Side-chain swaps in a minibinder against an Empedobacter Ycf48/Hcf136-like protein

An isoleucine on one of the target's strands sat in the middle of the binding site, offering a greasy patch flanked by polar side chains. The target was a photosynthesis system II assembly factor Ycf48/Hcf136-like domain-containing protein from Empedobacter, possibly just one domain of it, and the binder was a helical miniprotein of 94 residues. Every structure and binding outcome here came from computer prediction, and none was measured in an experiment.

Target sequence: MSQIIQKGKELIRINPSNKNEIQYSVNNGENWNRRSLQSDDFSFLLDCGEELLAITKNGKQISYSKNNGENWHRRGVVNSSFNEFHNLTLNGSEILAITDKGLYYSRNKGENWNLRN

Starting binder sequence: DKEKEELEKLSEELIEKFLKRFRKRLKKSGLSESEKRLMIKMVRNNLKQGIFTIRIEGGNIESIRKFFEREEKLFKKLLSIVSYFSFLRALKKQ

Backbone model:
């Protein structure tokens, strides 16, 4: 299912018909325009305020954007402890992830991940 | 406008009913209280985001019902993953 994020007057989403494309709308979802097209697929978006985070590369990578989805950069990848990110949410200053090996958290915006006990 | 308000109220009621069922599963999960709180936060955030998406897409009551059905299956699966590894770790600490 597509996740729609509101950023000011814009809505931002992963194109439901092309997982490599980020789209935006300035008319409350009536029309969607391409913002960027990436080589890696997107499967999840998280609004972190100053940045957008995404699960990319078929669940193997965390990417970030500082300009509402126009440019994306790699921040982190799965580590030796798990193989796939499934879901993300904010928890105060941390990011929580459900992975294929349980619950993990990051205190550095998705760069490093530790097991949540 | 009245229809949108009624849909929003119904959506909030459905979130609460979903969370009530999910909390019952958490009681049987073997997770710590900290893990349970985090799972509830994750569910709540995903449900709110999904309802917002459906409202933007112009979905009706059937769209919302199907969304909650899909989310029920999804979070049952995710809970079992988290519970399994939490259980394995508890065994190793004995």
């Amino acid at each position: 299912m597509s996740q729609i994020i509101q950023k000011g007057k814009e809505l931002i989403r992963i194109n439901p018909s092309n997982k490599n494309e980020i789209q935006y709308s300035v008319n409350n979802g009536e029309n969607w325009n391409r913002r960027s097209l990436q080589s890696d697929d997107f499967s999840f978006l998280l609004d972190c305020g100053e940045e957008l985070l995404a699960i990319t590369k078929n669940g193997k990578q965390i990417s970030y954007s500082k300009n509402n989805g126009e440019n994306w950069h790699r921040r982190g990848v799965v580590n030796s402890s798990f193989n796939e990110f499934h879901n993300l949410t904010l928890n105060g200053s941390e990011i929580l992830a459900i992975t294929d090996k349980g619950l993990y958290y990051s205190r550095n915006k998705g760069e490093n991940w530790n097991l949540r006990n | 406008d009245k229809e949108k308000e009624e849909l929003e109220k119904l959506s909030e009621e459905l979130i609460e009913k979903f969370l009530k069922r999910f909390r019952k599963r958490l009681k049987k999960s073997g997770l710590s209280e900290s893990e349970k709180r985090l799972m509830i936060k994750m569910v709540r955030n995903n449900l709110k985001q999904g309802i917002f998406t459906i409202r933007i897409e112009g979905g009706n009551i059937e769209s919302i019902r199907k969304f909650f059905e899909r989310e029920e299956k999804l979070f049952k699966k995710l809970l079992s993953i988290v519970s399994y590894f939490s259980f394995l770790r508890a065994l190793k600490k004995q």

The isoleucine was the target's Ile98. The binder's second helix ran across the site, from the target's C-terminal Arg116 and Asn117, over the strands bearing Ile98 and Asn87, to Ile4 and Leu11 near its N-terminus. The third helix lay alongside, reaching the loop that carried the target's Asp100 and Lys101. In each trial a script made one or two swaps in the baseline, meaning the best binder so far, and the result was compared with that baseline.

Trial 1. Upon swapping Glu57 to Met and Phe85 to Asp, the complex was predicted to form less readily. Glu57, on the second helix, had only grazed the target, whereas Met57 lay against its Ile4, Leu11, Asn28 and Gly29. However, the binder's Phe52 lost its hold on Ile4 and Leu11. On the third helix, Asp85 kept the contact with the target's Lys101 and added Gly102, but gave up a broad aromatic face. Either swap could have caused the decline, and the starting design remained the baseline.

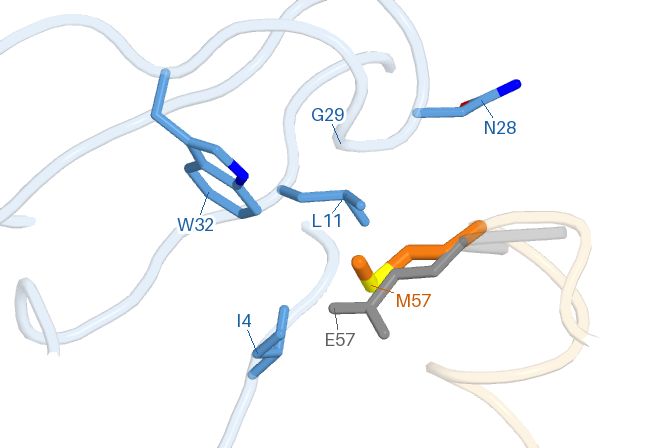
Glu57 to Met near the target's Ile4, Leu11, Asn28 and Gly29, with the old binder laid onto the new pose; the old side chain is gray, the new one orange and the target's residues blue. Each close-up shows one of several predicted models, with close polar atoms joined by dashes; only those that persist from model to model count as bonds in the text.

Trial 2. Carrying Phe52 to Asn, the binder was expected to attach less firmly. The ring of Phe52, on the second helix, had rested on the target's Ile4, Gln6 and Leu11. Asn52 found no stable partner, and the binder's Ile56 also slipped away from the target's Asn28. A small polar amide was probably a poor cover for this largely hydrophobic patch, so Phe52 stayed.

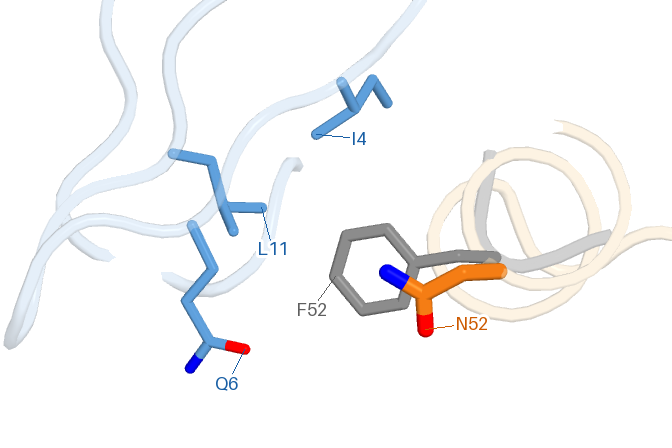
Phe52 to Asn, with the target's Ile4, Gln6 and Leu11.

Trial 3. The swap of Asn45 to His gave a binder predicted to bind more weakly than the baseline. From the middle of the second helix, Asn45 had formed a hydrogen bond with the target's Thr89. His45 merely brushed that residue and the target's Leu46, while the binder's Lys41, Met42 and Phe52 each lost some packing. Histidine can form hydrogen bonds too, but its bulkier ring apparently could not reproduce the geometry of the short amide. The swap was dropped.

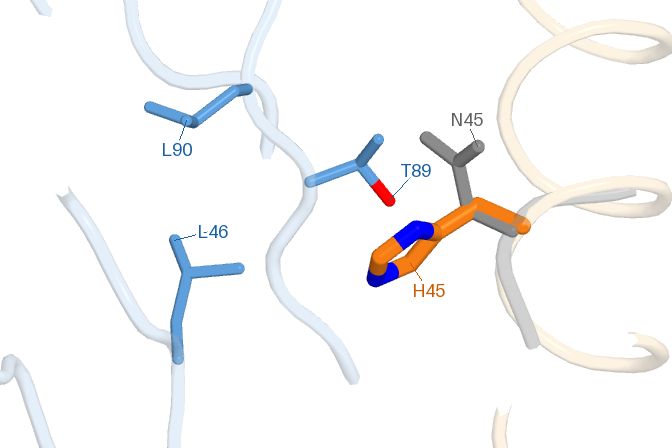
Asn45 to His, with the target's Leu46, Thr89 and Leu90.

Trial 4. With Ile81 changed to Lys, the modelled complex formed less readily. Ile81, on the third helix, had leaned on the target's Asp100. A lysine might have been expected to pair with that acid, but Lys81 made only a glancing contact with the target's His86, and the binder's Val82 lost touch with Ile98. The compact, branched isoleucine seemed to fit better than a long, flexible cation, and it was retained.

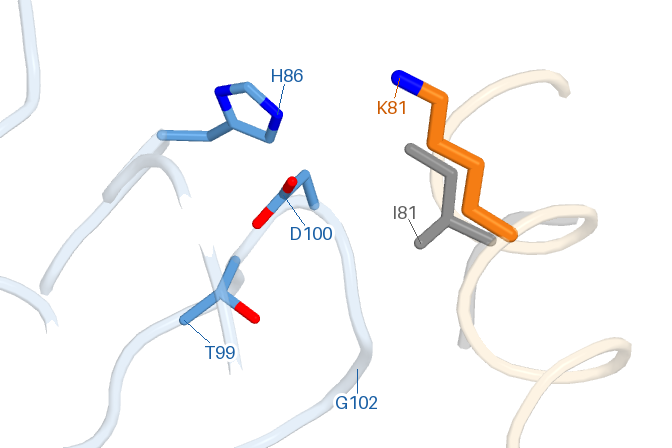
Ile81 to Lys, with the target's His86, Thr99, Asp100 and Gly102.

Trial 5. With Arg89 swapped to Leu, the binder was predicted to hold the target less firmly. Arg89, late in the third helix, had both touched the target's Leu115 and donated a hydrogen bond to the backbone of its Lys101. Leucine preserved the nonpolar contact but had no donor to offer, and the binder's Met42 and Val82 lost some central contacts as well. The missing hydrogen bond was a likely cause, and Arg89 stayed.

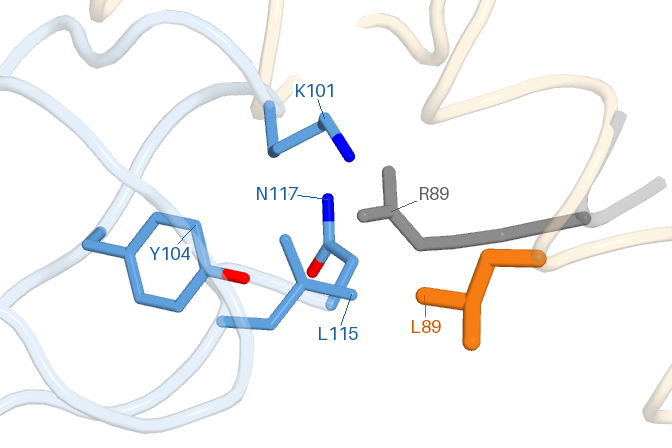
Arg89 to Leu, with the target's Lys101, Tyr104, Leu115 and Asn117.

Trial 6. Changing Leu74 to Tyr produced a binder computed to bind more strongly than the baseline. Leu74, on the third helix, had made no lasting contact with the target. Tyr74 reached the target's Met1 and formed hydrogen bonds with the backbone of His86 and with Asn87. Its rigid ring probably bridged the gap and placed a hydroxyl among polar partners, with no existing contact lost. This design became the baseline, and Tyr74 was carried forward.

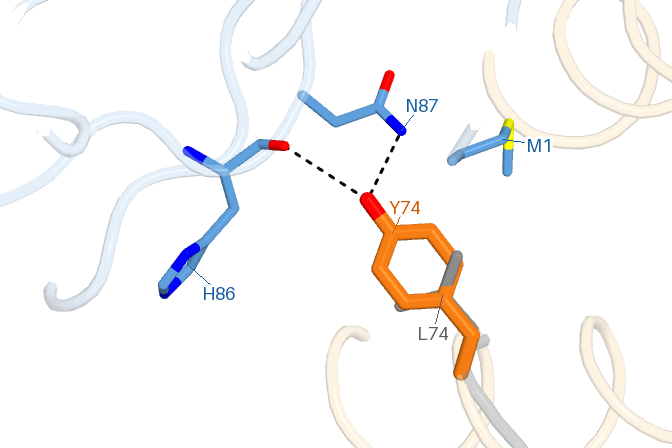
Leu74 to Tyr, with the target's Met1, His86 and Asn87.

Trial 7. Upon swapping Asn46 to Gln and Arg89 to Phe, complex formation was predicted to be less favorable. Gln46, on the second helix, kept the hydrogen bond to the target's Asn87 and also touched its Met1. Phe89 lay against the target's Leu115 and Asn117 but, like leucine earlier, could not bond to the Lys101 backbone. The binder's Met39 and Met42 also lost central contacts. This fitted a need for a donor at position 89, although the effect of Gln46 could not be separated. Neither swap was kept.

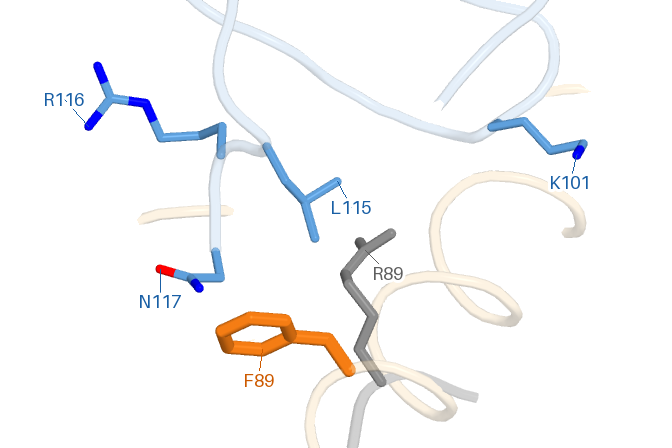
Arg89 to Phe, with the target's Lys101, Leu115, Arg116 and Asn117.

Trial 8. Carrying Met39 to Ala and Ile81 to Leu, the binder was expected to attach far less firmly. Met39 had reached from the second helix to the target's Ile98, which alanine was too short to do, and Leu81 only skimmed the target's Asp100. The binder's Val82 also left Ile98, and Tyr74 lost its hydrogen bond to the target's Asn87. Uncovering the hydrophobic center was a plausible cause, though this pair alone could not apportion the blame. Both swaps were discarded.

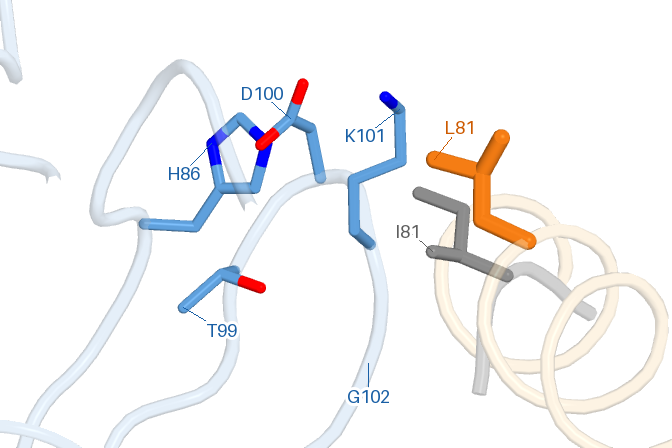
Ile81 to Leu, with the target's His86, Asp100 and Lys101.

Trial 9. The swap of Phe85 to Tyr gave a binder predicted to bind about as strongly as the baseline. Either ring rested against the target's Lys101, whose long hydrocarbon stem is a natural partner for an aromatic face. The added hydroxyl formed no new hydrogen bond, which probably explained why little changed. With no clear gain, Phe85 remained.

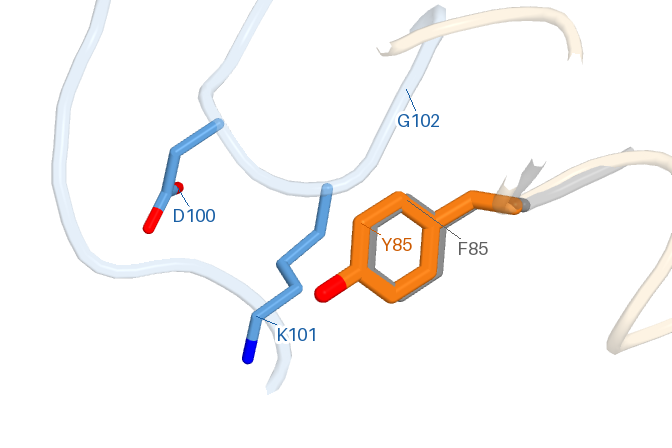
Phe85 to Tyr, with the target's Asp100, Lys101 and Gly102.

Trial 10. With Glu57 changed to Met and Ile81 to Lys, the modelled complex formed less readily. Met57 again settled on the target's Ile4, Leu11 and Gly29, and again the binder's Phe52 lost Ile4 and Leu11. This time its Ile56 lost Ile4 too. Lys81 traded contact with the target's Asp100 for a hydrogen bond to His86. Methionine seemed to displace its neighbors from the patch, but Lys81 had already been unfavorable alone, so the cost of Met57 remained uncertain. The baseline stood.

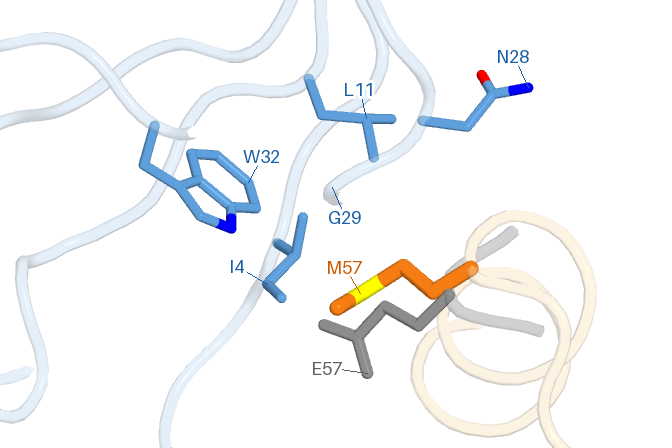
Glu57 to Met, with the old binder laid onto the new pose and the target's Ile4, Leu11, Asn28 and Gly29 drawn.

Trial 11. Carrying Ile81 to Leu by itself, the binder was predicted to attach less firmly. Leu81 still met the target's Asp100, and the binder's Ser32 gained a hydrogen bond to the backbone of the target's Asn117. Yet the binder's Met39 lost the target's Ile98, and Met42 lost Asn87 and Leu88. Shape may have mattered at position 81, since even an isomer disturbed the center. The decline was smaller than in trial 8, suggesting that Ala39 had added a cost of its own there. Ile81 stayed.

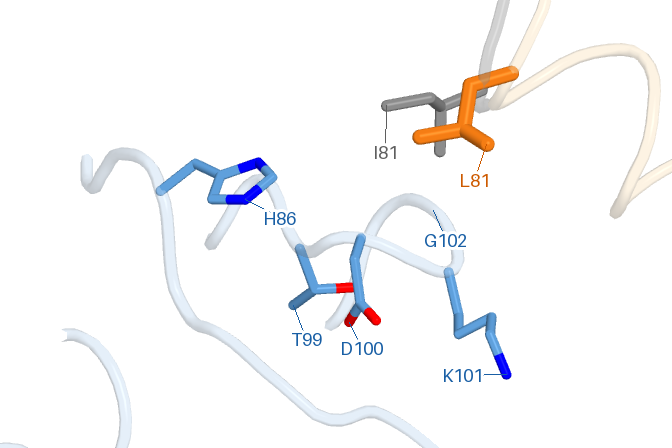
Ile81 to Leu, with the target's Thr99, Asp100, Lys101 and Gly102.

Trial 12. Swapping Ile56 to His and Lys93 to Ala gave a binder computed to bind more weakly than the baseline. Ile56, on the second helix, had nestled against the target's Ile4, Leu11 and Asn28, of which the more polar His56 retained only Leu11. The binder's Val82 also lost the target's Ile98. Position 93, at the end of the third helix, had no stable target contact with either side chain. His56 was therefore the likelier culprit, though it was not tested alone, and neither swap was kept.

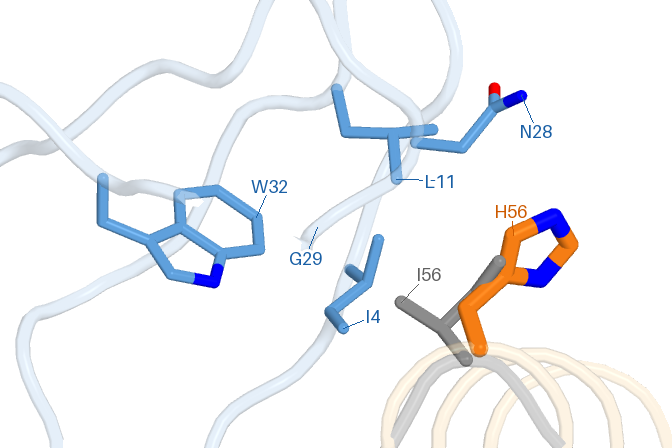
Ile56 to His, with the target's Ile4, Leu11 and Asn28.

Trial 13. Upon swapping Thr53 to Arg, the complex was predicted to form less readily. Thr53, on the second helix, had touched the target's Ile4 and hydrogen-bonded to its backbone. Arg53 spread over the target's Met1, Ser2 and Ile4 and bonded to the Ser2 backbone instead, while the binder's Gln49 lost its own bond to Ile4. Short-range bonding to the Ile4 backbone was apparently worth more than wider contact with a probably mobile chain end. Thr53 was retained.

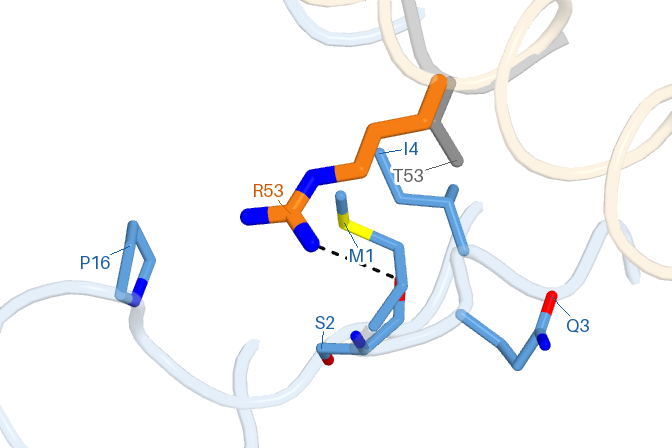
Thr53 to Arg, with the target's Met1, Ser2, Gln3 and Ile4.

Trial 14. With Glu57 swapped to Leu, the binder was expected to attach less firmly. Where glutamate had hardly reached the target's Ser2 and Ile4, leucine sat against Ile4, but the binder's Phe52 lost the target's Leu11. That loss had also accompanied both trials with Met57, and here it followed a single swap. Extra hydrophobic bulk at this edge seemed to compete with packing already in place, so Glu57 stayed.

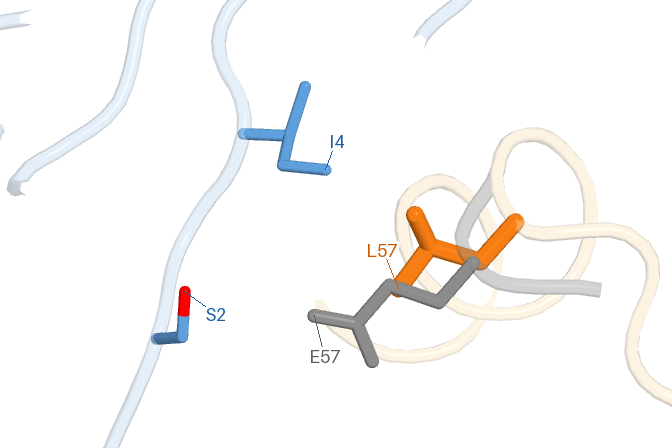
Glu57 to Leu, with the target's Ser2 and Ile4.

Trial 15. Changing Glu71 to Pro produced a binder predicted to bind far more weakly than the baseline. Glu71 had only brushed the target's Met1, and losing so faint a contact did not explain the result. Proline lacks the backbone hydrogen that a helix needs, and it probably strained the third helix about a turn before Tyr74. The swap was discarded.

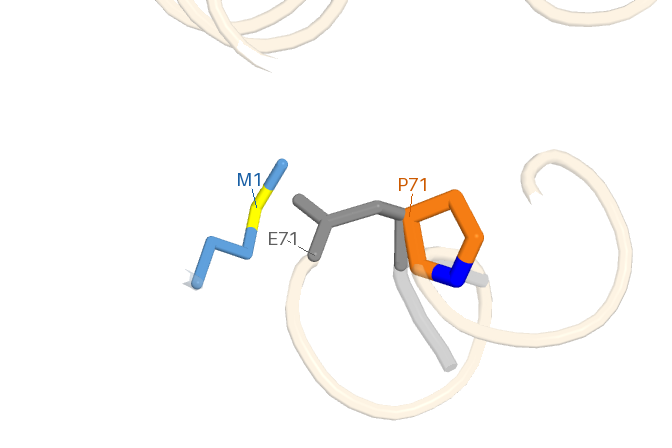
Glu71 to Pro, with the target's Met1.

Trial 16. Upon swapping Ser34 to Arg and Glu35 to Gln, the modelled complex formed more readily. At the start of the second helix, Ser34 had had no stable partner, and Glu35 had only grazed the target's Leu103 and Arg116. Arg34 lay along Arg116, despite their like charges, and hydrogen-bonded to the backbone of the target's Asn117. Gln35 met Leu103 and Asn117 and bonded to the Arg116 backbone. Gripping the target's tail by its backbone plausibly outweighed any repulsion, though neither swap could be credited alone. Both entered the new baseline.

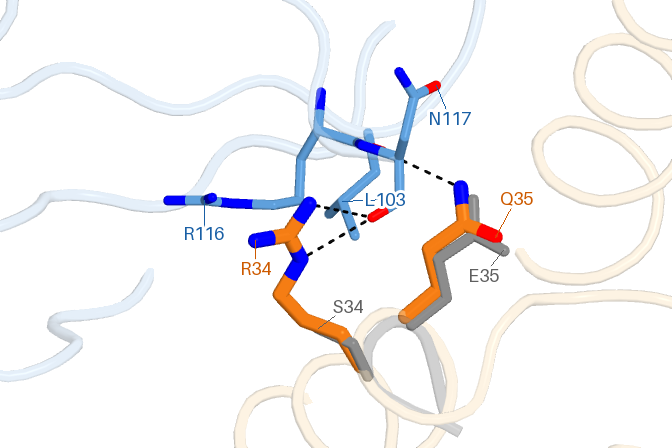
Ser34 to Arg and Glu35 to Gln, with the target's Leu103, Arg116 and Asn117.

Trial 17. Carrying Met42 to Ile, the binder was predicted to attach about as firmly as the baseline. Met42, at the heart of the second helix, had spread over the target's Asn87 to Thr89 and Leu96 to Ile98. The shorter Ile42 kept Thr89, Leu96 and Ile98, while the binder's Asn45 still touched Thr89 but no longer bonded to it. Covering Leu96 and Ile98 may have been the main job of this position. With nothing clearly gained, Met42 remained.

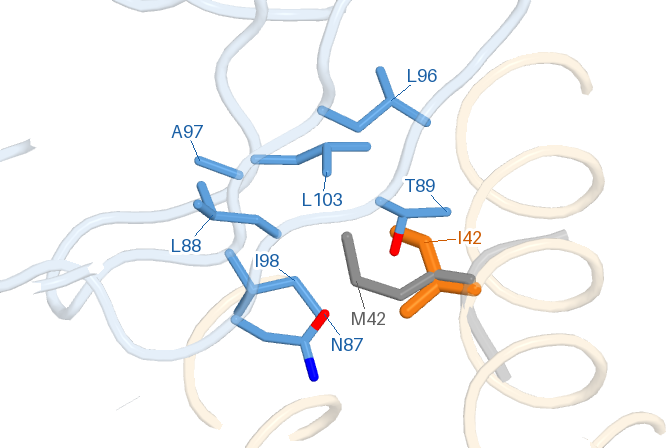
Met42 to Ile, with the target's Asn87, Leu88, Thr89, Leu96, Ala97 and Ile98.

Trial 18. The swaps of Gln35 to Met and Leu78 to Phe gave a binder computed to bind more weakly than the baseline. Met35 lay against the target's Leu103, Arg116 and Asn117 but could not keep the backbone hydrogen bond. On the third helix, Phe78 held on to the target's Ile98 while exchanging His86 for Gly102 and Leu103. The packing around it shifted, with the binder's Tyr74 gaining Ile98 and Met39 losing it. The lost bond, crowding at the center, or both could have been responsible, and neither swap was kept.

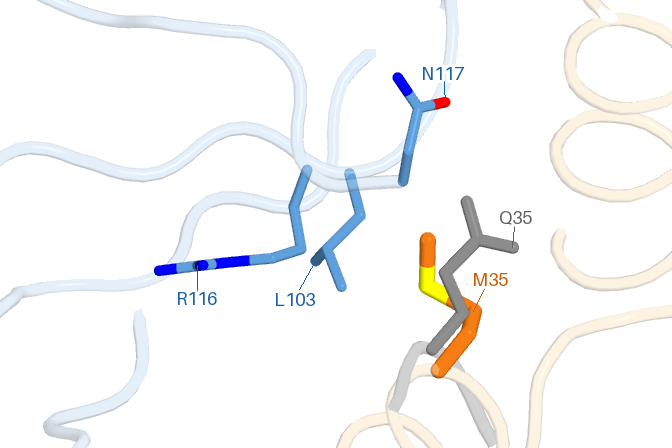
Gln35 to Met, with the target's Leu103, Arg116 and Asn117.

The best design overall was that of trial 16, which combined Ser34 to Arg, Glu35 to Gln and Leu74 to Tyr. It was predicted to bind far better than the starting design, and its interface was modelled with confidence.

Final binder sequence: DKEKEELEKLSEELIEKFLKRFRKRLKKSGLSERQKRLMIKMVRNNLKQGIFTIRIEGGNIESIRKFFEREEKYFKKLLSIVSYFSFLRALKKQ

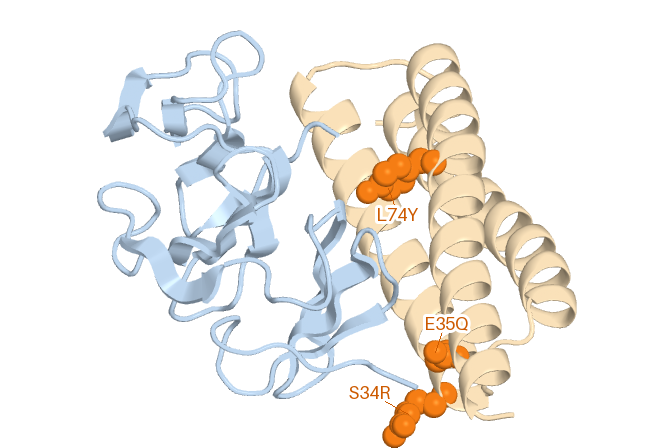
The whole final complex, with the target in pale blue, the binder in pale orange and the side chains that differ from the start as orange spheres.

Taken together, the predictions favored hydrophobic cover over two parts of the target. Around its Leu96 and Ile98, this came from the binder's Leu38, Met39, Met or Ile at 42, Leu78 and Val82. Over its Ile4 and Leu11, it came from the binder's Phe52 and Ile56. The target's Asp100 and Lys101 were best met by Ile at 81 and an aromatic ring, Phe or Tyr, at 85.

Around that cover, the predictions favored well-placed hydrogen bonds, often to the target's backbone. The binder's Tyr74 reached His86 and Asn87, Arg89 reached Lys101 and Tyr104, and Gln49 and Thr53 held Ile4. Its Asn45 and Asn46 bonded to the target's Thr89 and Asn87, while Arg34 and Gln35, supported only as a pair, held the target's tail. The predictions weighed against proline within the third helix, small or polar replacements over the hydrophobic patches, nonpolar residues at 89, and longer or greasier side chains at 53 and 57 that gained contacts at their neighbors' expense.